Changing a minibinder against a Balnearium lithotrophicum protein

The binder covered a mostly helical surface of a predicted peptidoglycan domain-containing protein from Balnearium lithotrophicum, where leucines and aromatic rings lay among charged side chains. It was an 82-residue minibinder with three helices. All structures and effects on binding described here came from computation, and none was measured in a laboratory.

Target sequence: MRNFDKAFELLMRFEGGYVNDKDDPGSETKFGISKKQYPNLDIKSLTKEQAKEIYWKDYWLKAKCPDLEAYHPKLAIYHFDTAVNTGIRTAGKILQRAINKQGFKLYVDGIVGPITVSTLKECHIGTLLRDYLLQRELYYKEITDKKKVLRKFFRGWINRTLELYLI

Starting binder: MTEREIVEYYAEIYEEKKARLKRVIKEDDYKEAGILLADLQRFADEIQEDVKKMKNQELKYDLTDIGNDVLFMAFMLFLMIN

Backbone model:
Amino acid sequence: MRNFDKAFELLMRFEGGYVNDKDDPGSETKFGISKKQYPNLDIKSLTKEQAKEIYWKDYWLKAKCPDLEAYHPKLAIYHFDTAVNTGIRTAGKILQRAINKQGFKLYVDGIVGPITVSTLKECHIGTLLRDYLLQRELYYKEITDKKKVLRKFFRGWINRTLELYLI
Amino acid sequence: MTEREIVEYYAEIYEEKKARLKRVIKEDDYKEAGILLADLQRFADEIQEDVKKMKNQELKYDLTDIGNDVLFMAFMLFLMIN
């Protein structure tokens, strides 16, 4: 099984339902794909296979998961899930902060480029995998502390991070 | 016990505690989460004491890494409870 297939199936455990709130039509969503993000897409008729292609192209590839996969499969899975949940730029910052925990000095700009990838190869993998998930949770804590209305999602975010850890 | 046997002993117990963590998450069991948190904290302390005694640097590194995983699980449970 390809690592993207595993990451996608893991994501679908949390994103698979169809939702259409007629008070917010742009919120129409299936497989986690929203009308707001894809206004020209027929969300109601979207197949799982079509959703998988969107996630491959717009998240797996754009978040540079193939480069991370070459380093370690779990890191790519963590990064894909994080990019979907927080956005690609934020996931890039989470990765860079995790790398810097080992004493490196990357600019935390969220852009996963050649310098980030080359520095990643100097990291101890077990420490990096653990620190990645820690930085993800610290991000969620930070935004929840700043916007108390987000507190209701915090437990779900912790549970998702723990499920990533346990794979 | 040899130092390798010590690392293997802790690794086995770590896997048992990881399985407990899976059940706590699946069952949404906050009472068991608190019990497991306290247990993980004690387990991390035991590991740290044996790390200090180890002479083989590769095995010391391996045991330290197990201890760090245990501390990560404890931290996540702390966040879950609070």
């Amino acid at each position: 099984m390809r690592n993207f297939d595993k990451a996608f199936e893991l994501l679908m455990r949390f994103e698979g339902g169809y939702v259409n709130d007629k008070d917010d039509p742009g919120s129409e969503t299936k497989f986690g794909i929203s009308k707001k993000q894809y206004p020209n897409l027929d969300i109601k008729s979207l197949t799982k296979e079509q959703a998988k292609e969107i996630y491959w192209k717009d998240y797996w590839l754009k978040a540079k998961c193939p480069d991370l996969e070459a380093y370690h499969p779990k890191l790519a899975i963590y990064h894909f899930d994080t990019a979907v949940n927080t956005g690609i730029r934020t996931a890039g910052k989470i990765l860079q902060r995790a790398i810097n925990k080992q004493g490196f000095k990357l600019y935390v700009d969220g852009i996963v480029g050649p310098i980030t990838v080359s520095t990643l190869k100097e990291c101890h993998i077990g420490t990096l995998l653990r620190d990645y998930l820690l930085q993800r949770e610290l991000y969620y804590k930070e935004i929840t502390d700043k916007k108390k209305v987000l507190r209701k999602f915090f437990r779900g975010w912790i549970n998702r991070t723990l499920e990533l850890y346990l794979i | 016990m040899t130092e390798r046997e010590i690392v293997e002993y802790y690794a086995e117990i770590y896997e048992e505690k990881k399985a407990r963590l899976k059940r706590v998450i699946k069952e949404d069991d906050y009472k068991e989460a608190g019990i497991l948190l306290a247990d993980l904290q004690r387990f991390a302390d035991e590991i740290q004491e044996d790390v200090k005694k180890m002479k083989n640097q590769e095995l010391k590194y391996d045991l330290t890494d197990i201890g760090n995983d245990v501390l990560f699980m404890a931290f996540m449970l702390f966040l879950m409870i609070n």

At the start, the binder's first helix lay against target Leu162, Tyr165 and Leu166, its second reached Arg155, and its third ran from His124 past Arg130 to Ile158. Each step made substitutions in the reference, meaning the best design up to that point. Substituted residues always belong to the binder.

Step 1. Relative to the reference, Ile25Phe + Tyr30Asp made the predicted interaction neither stronger nor weaker. In the first helix, Phe25 kept the isoleucine's contact with target Leu162 and added Ile158 and Asn159. In the second, Asp30 replaced the tyrosine's hydrogen bond and packing with a salt bridge to target Arg155. These gains may have been offset by contacts lost along the third helix. The starting design remained the reference.

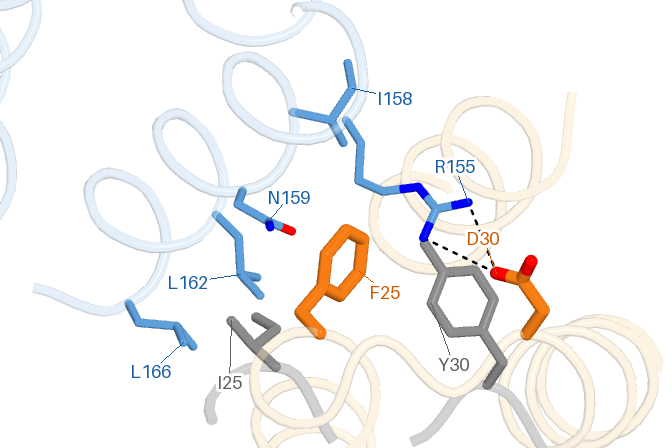
Ile25Phe + Tyr30Asp near target Arg155, Ile158, Asn159 and Leu162, with old side chains in gray, new ones in orange and target residues in blue. Throughout, dashed lines are the polar contacts of just the one model drawn; some don't hold up in repeat predictions, and the text doesn't count them.

Step 2. The Leu21Phe + Asp28Leu variant lost on predicted affinity. Leu21, in the first helix, had grazed target Leu162 and Leu166, and Asp28, in the following loop, had grazed Arg155. Neither replacement made steady contact, and the binder sat differently on the target, so the added hydrophobic bulk apparently found no useful place. Both were discarded.

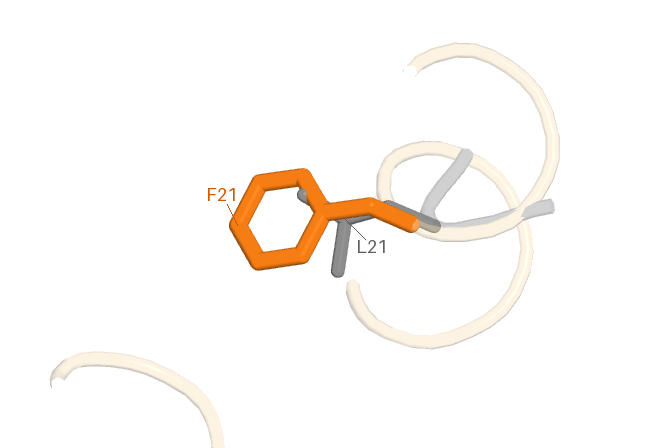
Leu21Phe, with the old binder laid onto the new pose and no target residue close enough to draw.

Step 3. Tyr61Lys + Phe72Leu was set against the reference, and its computed binding was inferior. Both sites lay in the third helix. Lys61 preserved the tyrosine's hydrogen bond and packing with target His124. Leu72 still met target Arg130 and Tyr165 but lost Leu133 and Leu134, suggesting that it was too small to span the patch the ring had covered. The reference stood.

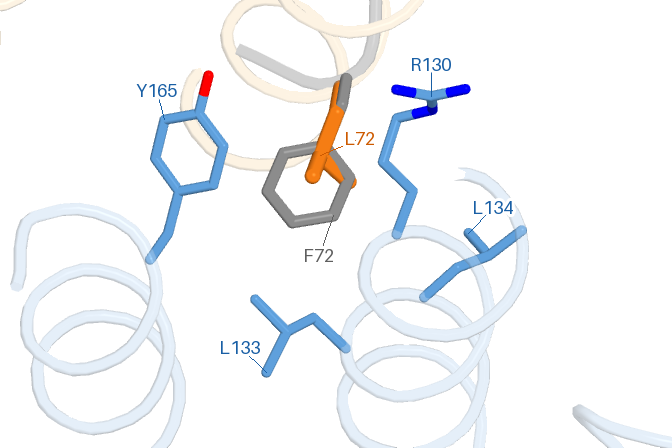
Phe72Leu beside target Arg130, Leu133, Leu134 and Tyr165.

Step 4. Asn68Lys + Asp69Gly + Leu79Ile made the predicted interaction much weaker and was dropped. The variant could not be placed reliably on the target. Asn68 had rested against target Arg130, Asp69 had formed a salt bridge with it, and Leu79 had touched Ile158. Removing an acid and adding a positive charge beside the arginine was a plausible cause, though glycine could also have loosened the third helix.

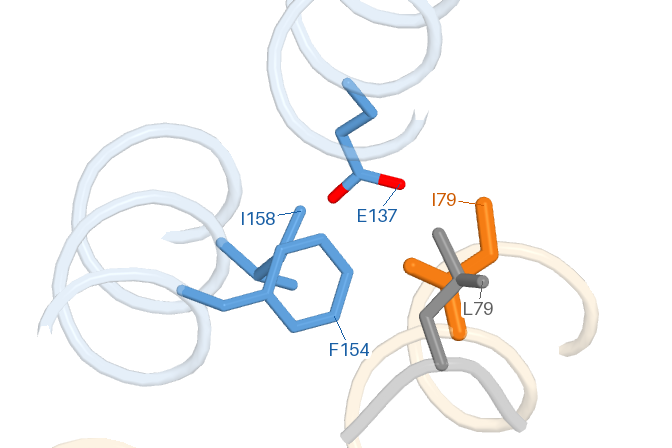
Leu79Ile near target Glu137, Phe154 and Ile158.

Step 5. The Tyr61Phe + Leu79Trp + Ile81Val variant won on predicted affinity. Where Leu79 had reached only target Ile158, Trp79 also spread over Glu137, Leu138, Lys141 and Phe154. A broad indole ring suits such a mix of nonpolar residues and the carbon stems of charged ones, making it the likeliest contributor, although it was not tested alone. Phe61 stayed against target His124 without the hydrogen bond, and position 81 made no steady contact before or after. All three entered the new reference.

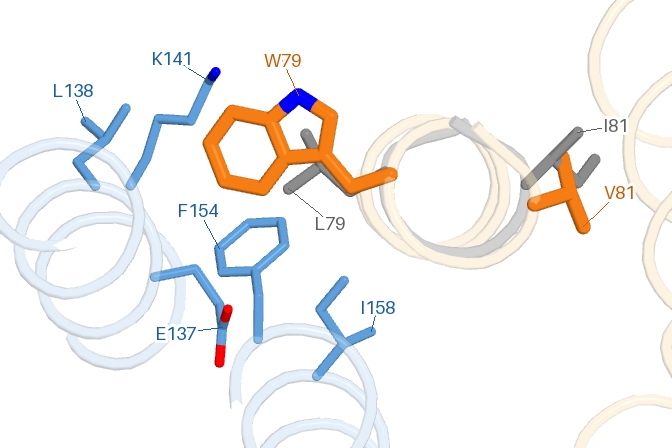
Leu79Trp + Ile81Val, with target Glu137, Leu138, Lys141, Phe154 and Ile158.

Step 6. For Lys22His + Phe72Val + Trp79Gln, computed binding was far inferior, with no dependable model of the complex. Lys22 had lain against target Leu166. The other two substitutions stripped away the rings covering target Leu133, Leu134, Leu138 and Phe154, and a short valine and a polar glutamine probably could not replace that nonpolar surface. None was kept.

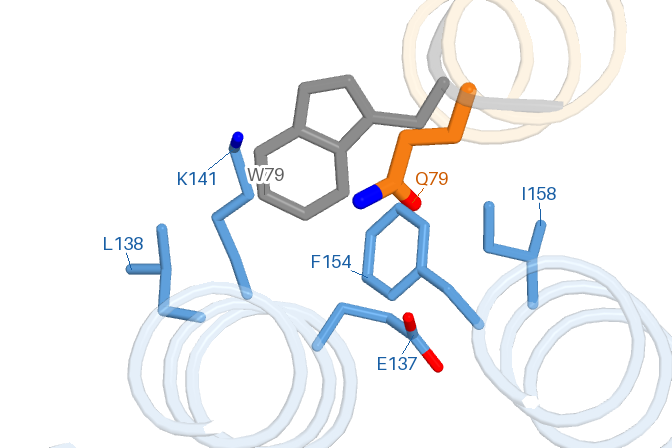
Trp79Gln laid onto the earlier pose, near target Glu137, Leu138, Lys141, Phe154 and Ile158.

Step 7. Lys18Met + Ile25Tyr + Phe75Asp greatly weakened the predicted interaction and was rejected. Lys18 had contacted target Tyr165 and Leu166, Ile25 had met Leu162, and Phe75 had met Leu134. Placing a charge beside that last leucine may have been costly, but the variant's position was too uncertain to separate the effects.

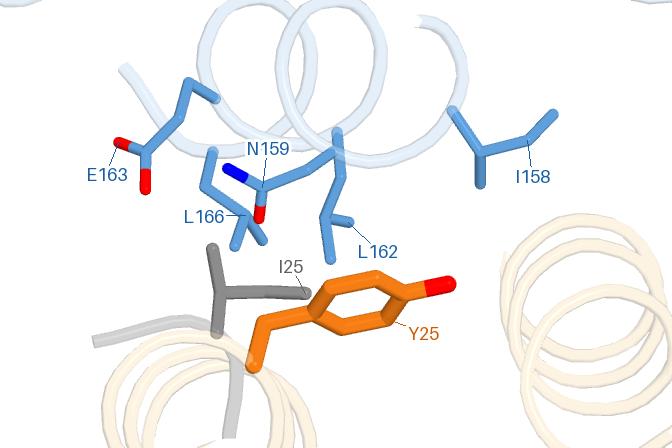
Ile25Tyr near target Ile158, Asn159, Leu162, Glu163 and Leu166.

Step 8. The Asp28Tyr + Asp69Ile variant lost heavily on predicted affinity, and no trustworthy arrangement emerged. Asp28 had only brushed target Asn159, whereas Asp69 had paired with Arg130. Isoleucine cannot balance an arginine's charge, so the missing salt bridge seemed the more likely cause. The reference was unchanged.

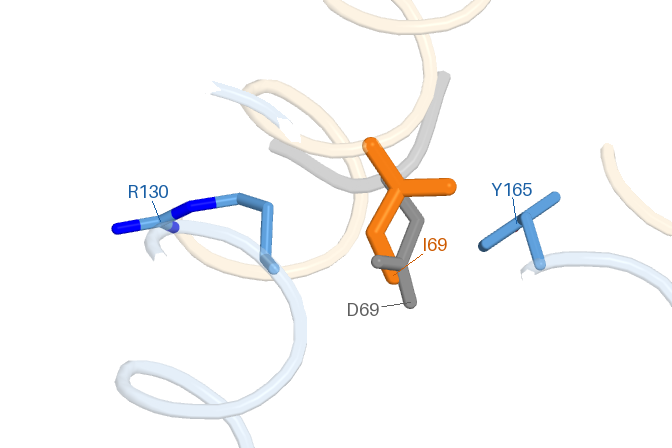
Asp69Ile beside target Arg130 and Tyr165.

Step 9. Set against the reference, Tyr30Glu + Asp65Tyr showed far inferior computed binding. Tyr65, in the third helix, touched target His124, Gly126 and Arg130 but gave up the aspartate's salt bridge to that arginine. Binder Asn68 and Asp69 also lost their packing against it, and Glu30 scarcely reached target Arg155, where the tyrosine had rested. Wider contact apparently did not make up for a lost charge pair, and both were discarded.

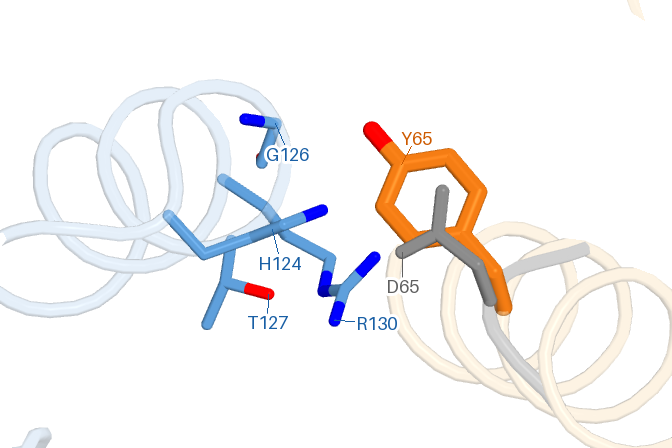
Asp65Tyr among target His124, Gly126, Thr127 and Arg130.

Step 10. Ile25Phe + Asp69Glu + Met80Asn made the predicted interaction much weaker, leaving the binding mode unresolved. Phe25, facing target Leu162, had been tolerated in step 1, which pointed toward the other changes. Glu69 kept the charge but may have been too long to pair well with target Arg130. Met80 had touched target Ile158 and hydrogen-bonded to Arg155 through its backbone, and asparagine offered less nonpolar surface. Nothing was carried forward.

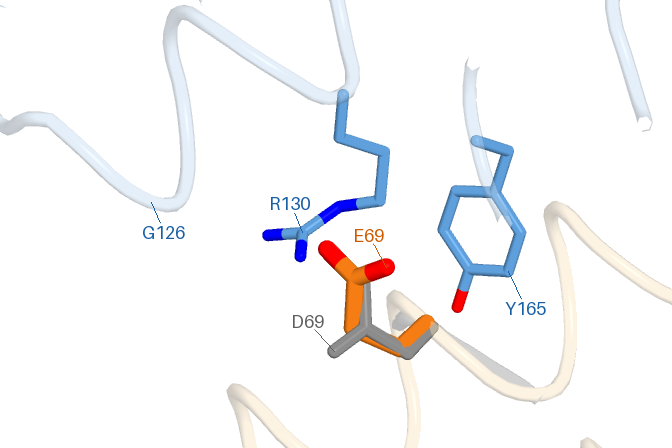
Asp69Glu laid onto the earlier pose, near target Gly126, Arg130 and Tyr165.

Step 11. The Lys18Ile + Tyr30Phe + Phe72Ile variant lost by a wide margin on predicted affinity and could not be positioned with confidence. Lys18 had met target Tyr165 and Leu166, and Tyr30 had met Arg155. As in steps 3 and 6, a smaller aliphatic residue at position 72 accompanied a loss, suggesting that the patch between target Leu133 and Tyr165 preferred a flat ring. The reference stayed.

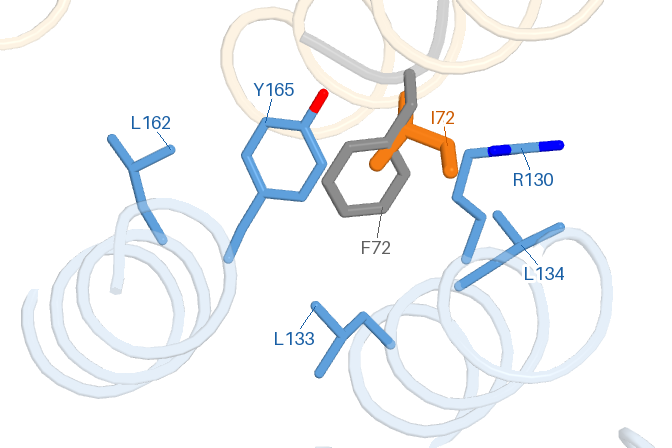
Phe72Ile among target Arg130, Leu133, Leu134, Leu162 and Tyr165.

Step 12. Phe75Tyr + Met76Thr gave inferior computed binding and was set aside. Tyr75 lost the phenylalanine's contact with target Leu134. Next to it in the third helix, Thr76 gained a hydrogen bond to target Glu137 and kept Leu162, but no longer reached Leu134 as methionine had. The new polar bond apparently did not compensate for leaving that leucine less covered.

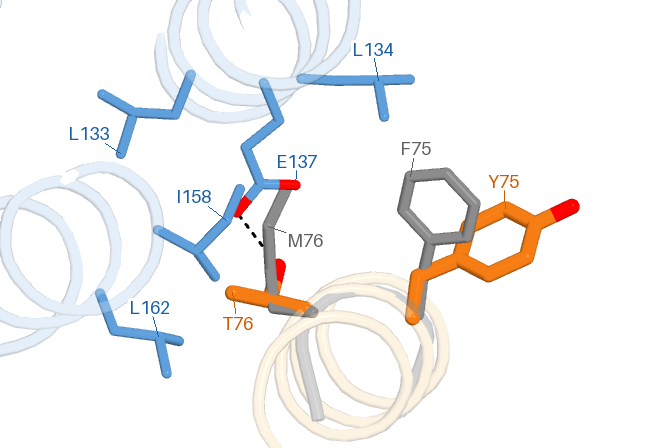
Phe75Tyr + Met76Thr near target Leu133, Leu134, Glu137, Ile158 and Leu162.

Step 13. Lys18Glu + Asp28Asn + Asp65Asn sharply weakened the predicted interaction, and the complex could not be modelled reliably. Asparagine resembles aspartate in shape but is neutral, so position 65 could no longer form its salt bridge with target Arg130. The charge reversal beside target Tyr165 and Leu166 may also have contributed, while Asp28 had had only a faint contact with Asn159 to lose. None was retained.

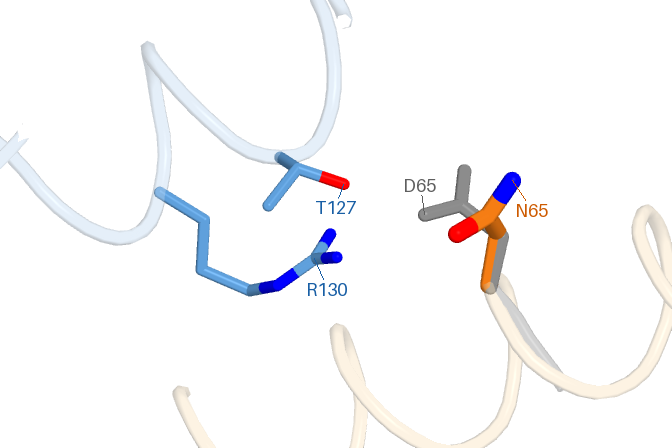
Asp65Asn laid onto the earlier pose, beside target Thr127 and Arg130.

Step 14. The Ile25Val + Asp69Leu + Phe75Met variant lost heavily on predicted affinity, with no credible placement on the target. Valine shortened the side chain facing target Leu162, and methionine replaced the ring on Leu134. Leu69 removed a salt bridge to target Arg130, a plausible cause given the earlier losses involving this position. The reference held.

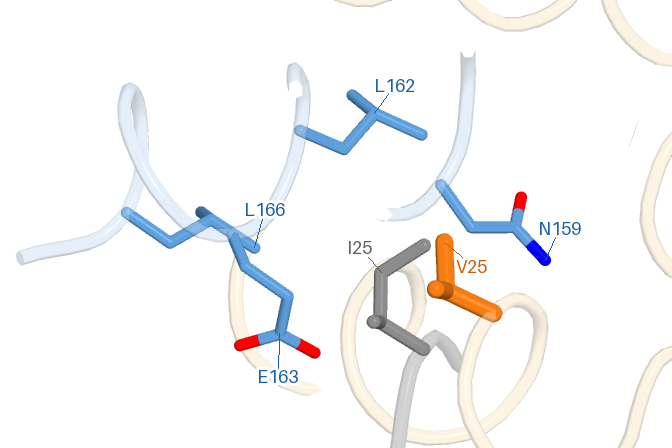
Ile25Val near target Asn159, Leu162, Glu163 and Leu166.

Step 15. Glu12Asp + Phe75Thr was set against the reference, and its computed binding was superior. Position 12, in the first helix, made no steady contact in either form. Thr75 gave up the phenylalanine's contact with target Leu134, but binder Trp79 now reached that leucine. The smaller neighbor may have let the tryptophan settle, though the contacts did not fully explain the gain. Both were carried forward.

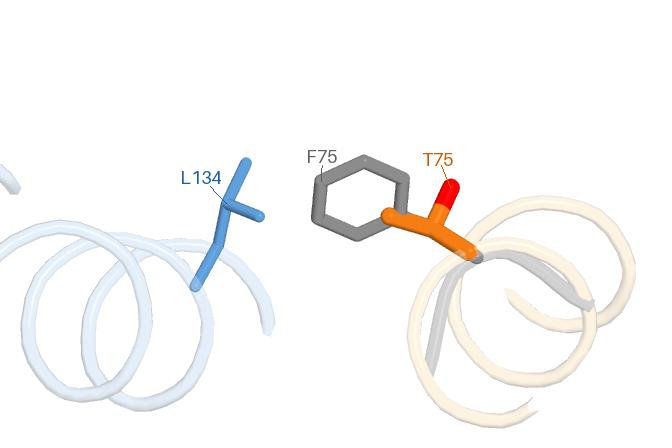
Phe75Thr beside target Leu134.

Step 16. Relative to the reference, Lys22Gly + Asp28Arg made the predicted interaction stronger. Gly22 only skimmed target Leu166, which the lysine had lain against, and Arg28 remained as marginal to target Asn159 as the aspartate had been. The contacts offered no explanation for the improvement. The pair joined the reference.

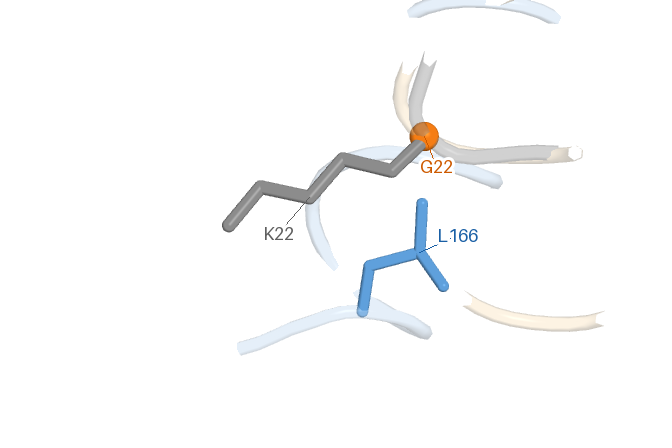
Lys22Gly beside target Leu166.

Step 17. The Gly22Phe + Phe61Tyr + Met80Pro variant lost badly on predicted affinity, and its placement was uncertain. Phe22 added bulk near target Leu166, and Tyr61 restored the original residue facing His124. Proline may have distorted the end of the third helix, where Met80 had touched target Ile158 and made its backbone hydrogen bond to Arg155. All three were dropped.

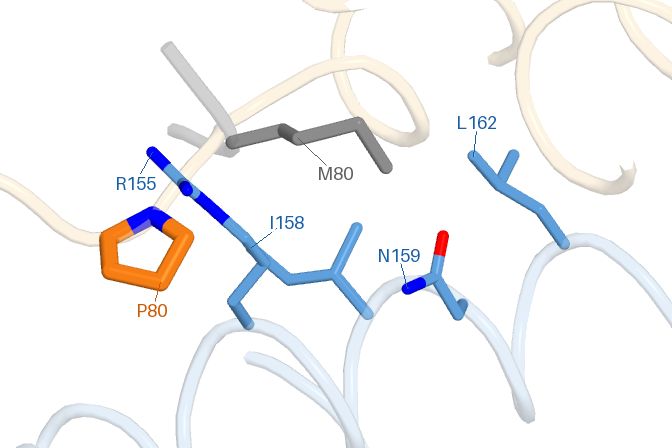
Met80Pro laid onto the earlier pose, near target Arg155, Ile158, Asn159 and Leu162.

The best design was the reference from step 16, carrying Glu12Asp + Lys22Gly + Asp28Arg + Tyr61Phe + Phe75Thr + Leu79Trp + Ile81Val. Its predicted binding was far better than that of the starting design, and its interface was modelled with confidence.

Final binder: MTEREIVEYYADIYEEKKARLGRVIKERDYKEAGILLADLQRFADEIQEDVKKMKNQELKFDLTDIGNDVLFMATMLFWMVN

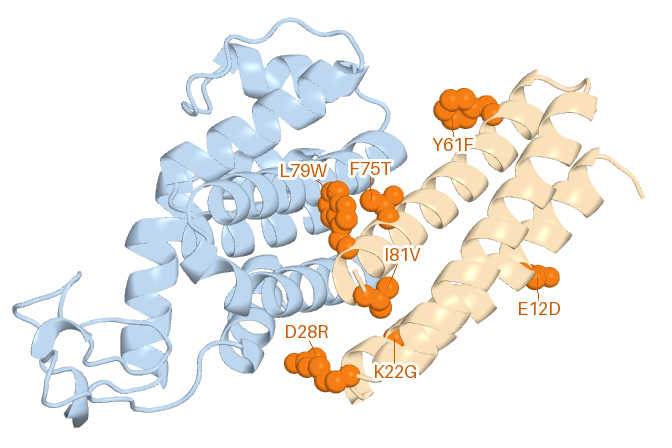
The final complex, with the target in pale blue, the binder in pale orange and side chains that differ from the start as orange spheres.

Because substitutions always came in groups, the preferences at single positions remained inferences. The predictions favored aspartates at binder positions 65 and 69, both paired with target Arg130. They favored large nonpolar side chains along the rest of the third helix: Phe72 against target Leu133, Leu134 and Tyr165, Met76 against Glu137 and Leu162, Trp79 across Leu134, Glu137, Leu138, Lys141 and Phe154, and Met80 against Ile158. Binder Leu21 and Ile25 covered target Leu162 and Leu166, while Tyr14, Lys18 and Met73 met Tyr165. At the edges, the rings of binder Tyr30 and Phe61 rested on target Arg155 and His124 without needing hydrogen bonds, and positions 22 and 75 accepted small residues.

The predictions disfavored every variant that replaced either aspartate, even with glutamate at 69, as well as those with a smaller aliphatic residue at 72, a shorter polar one at 76, 79 or 80, or proline at 80. Overall, they favored a binder that kept both charge pairs with target Arg130 and covered the neighboring nonpolar surface with broad rings and methionines.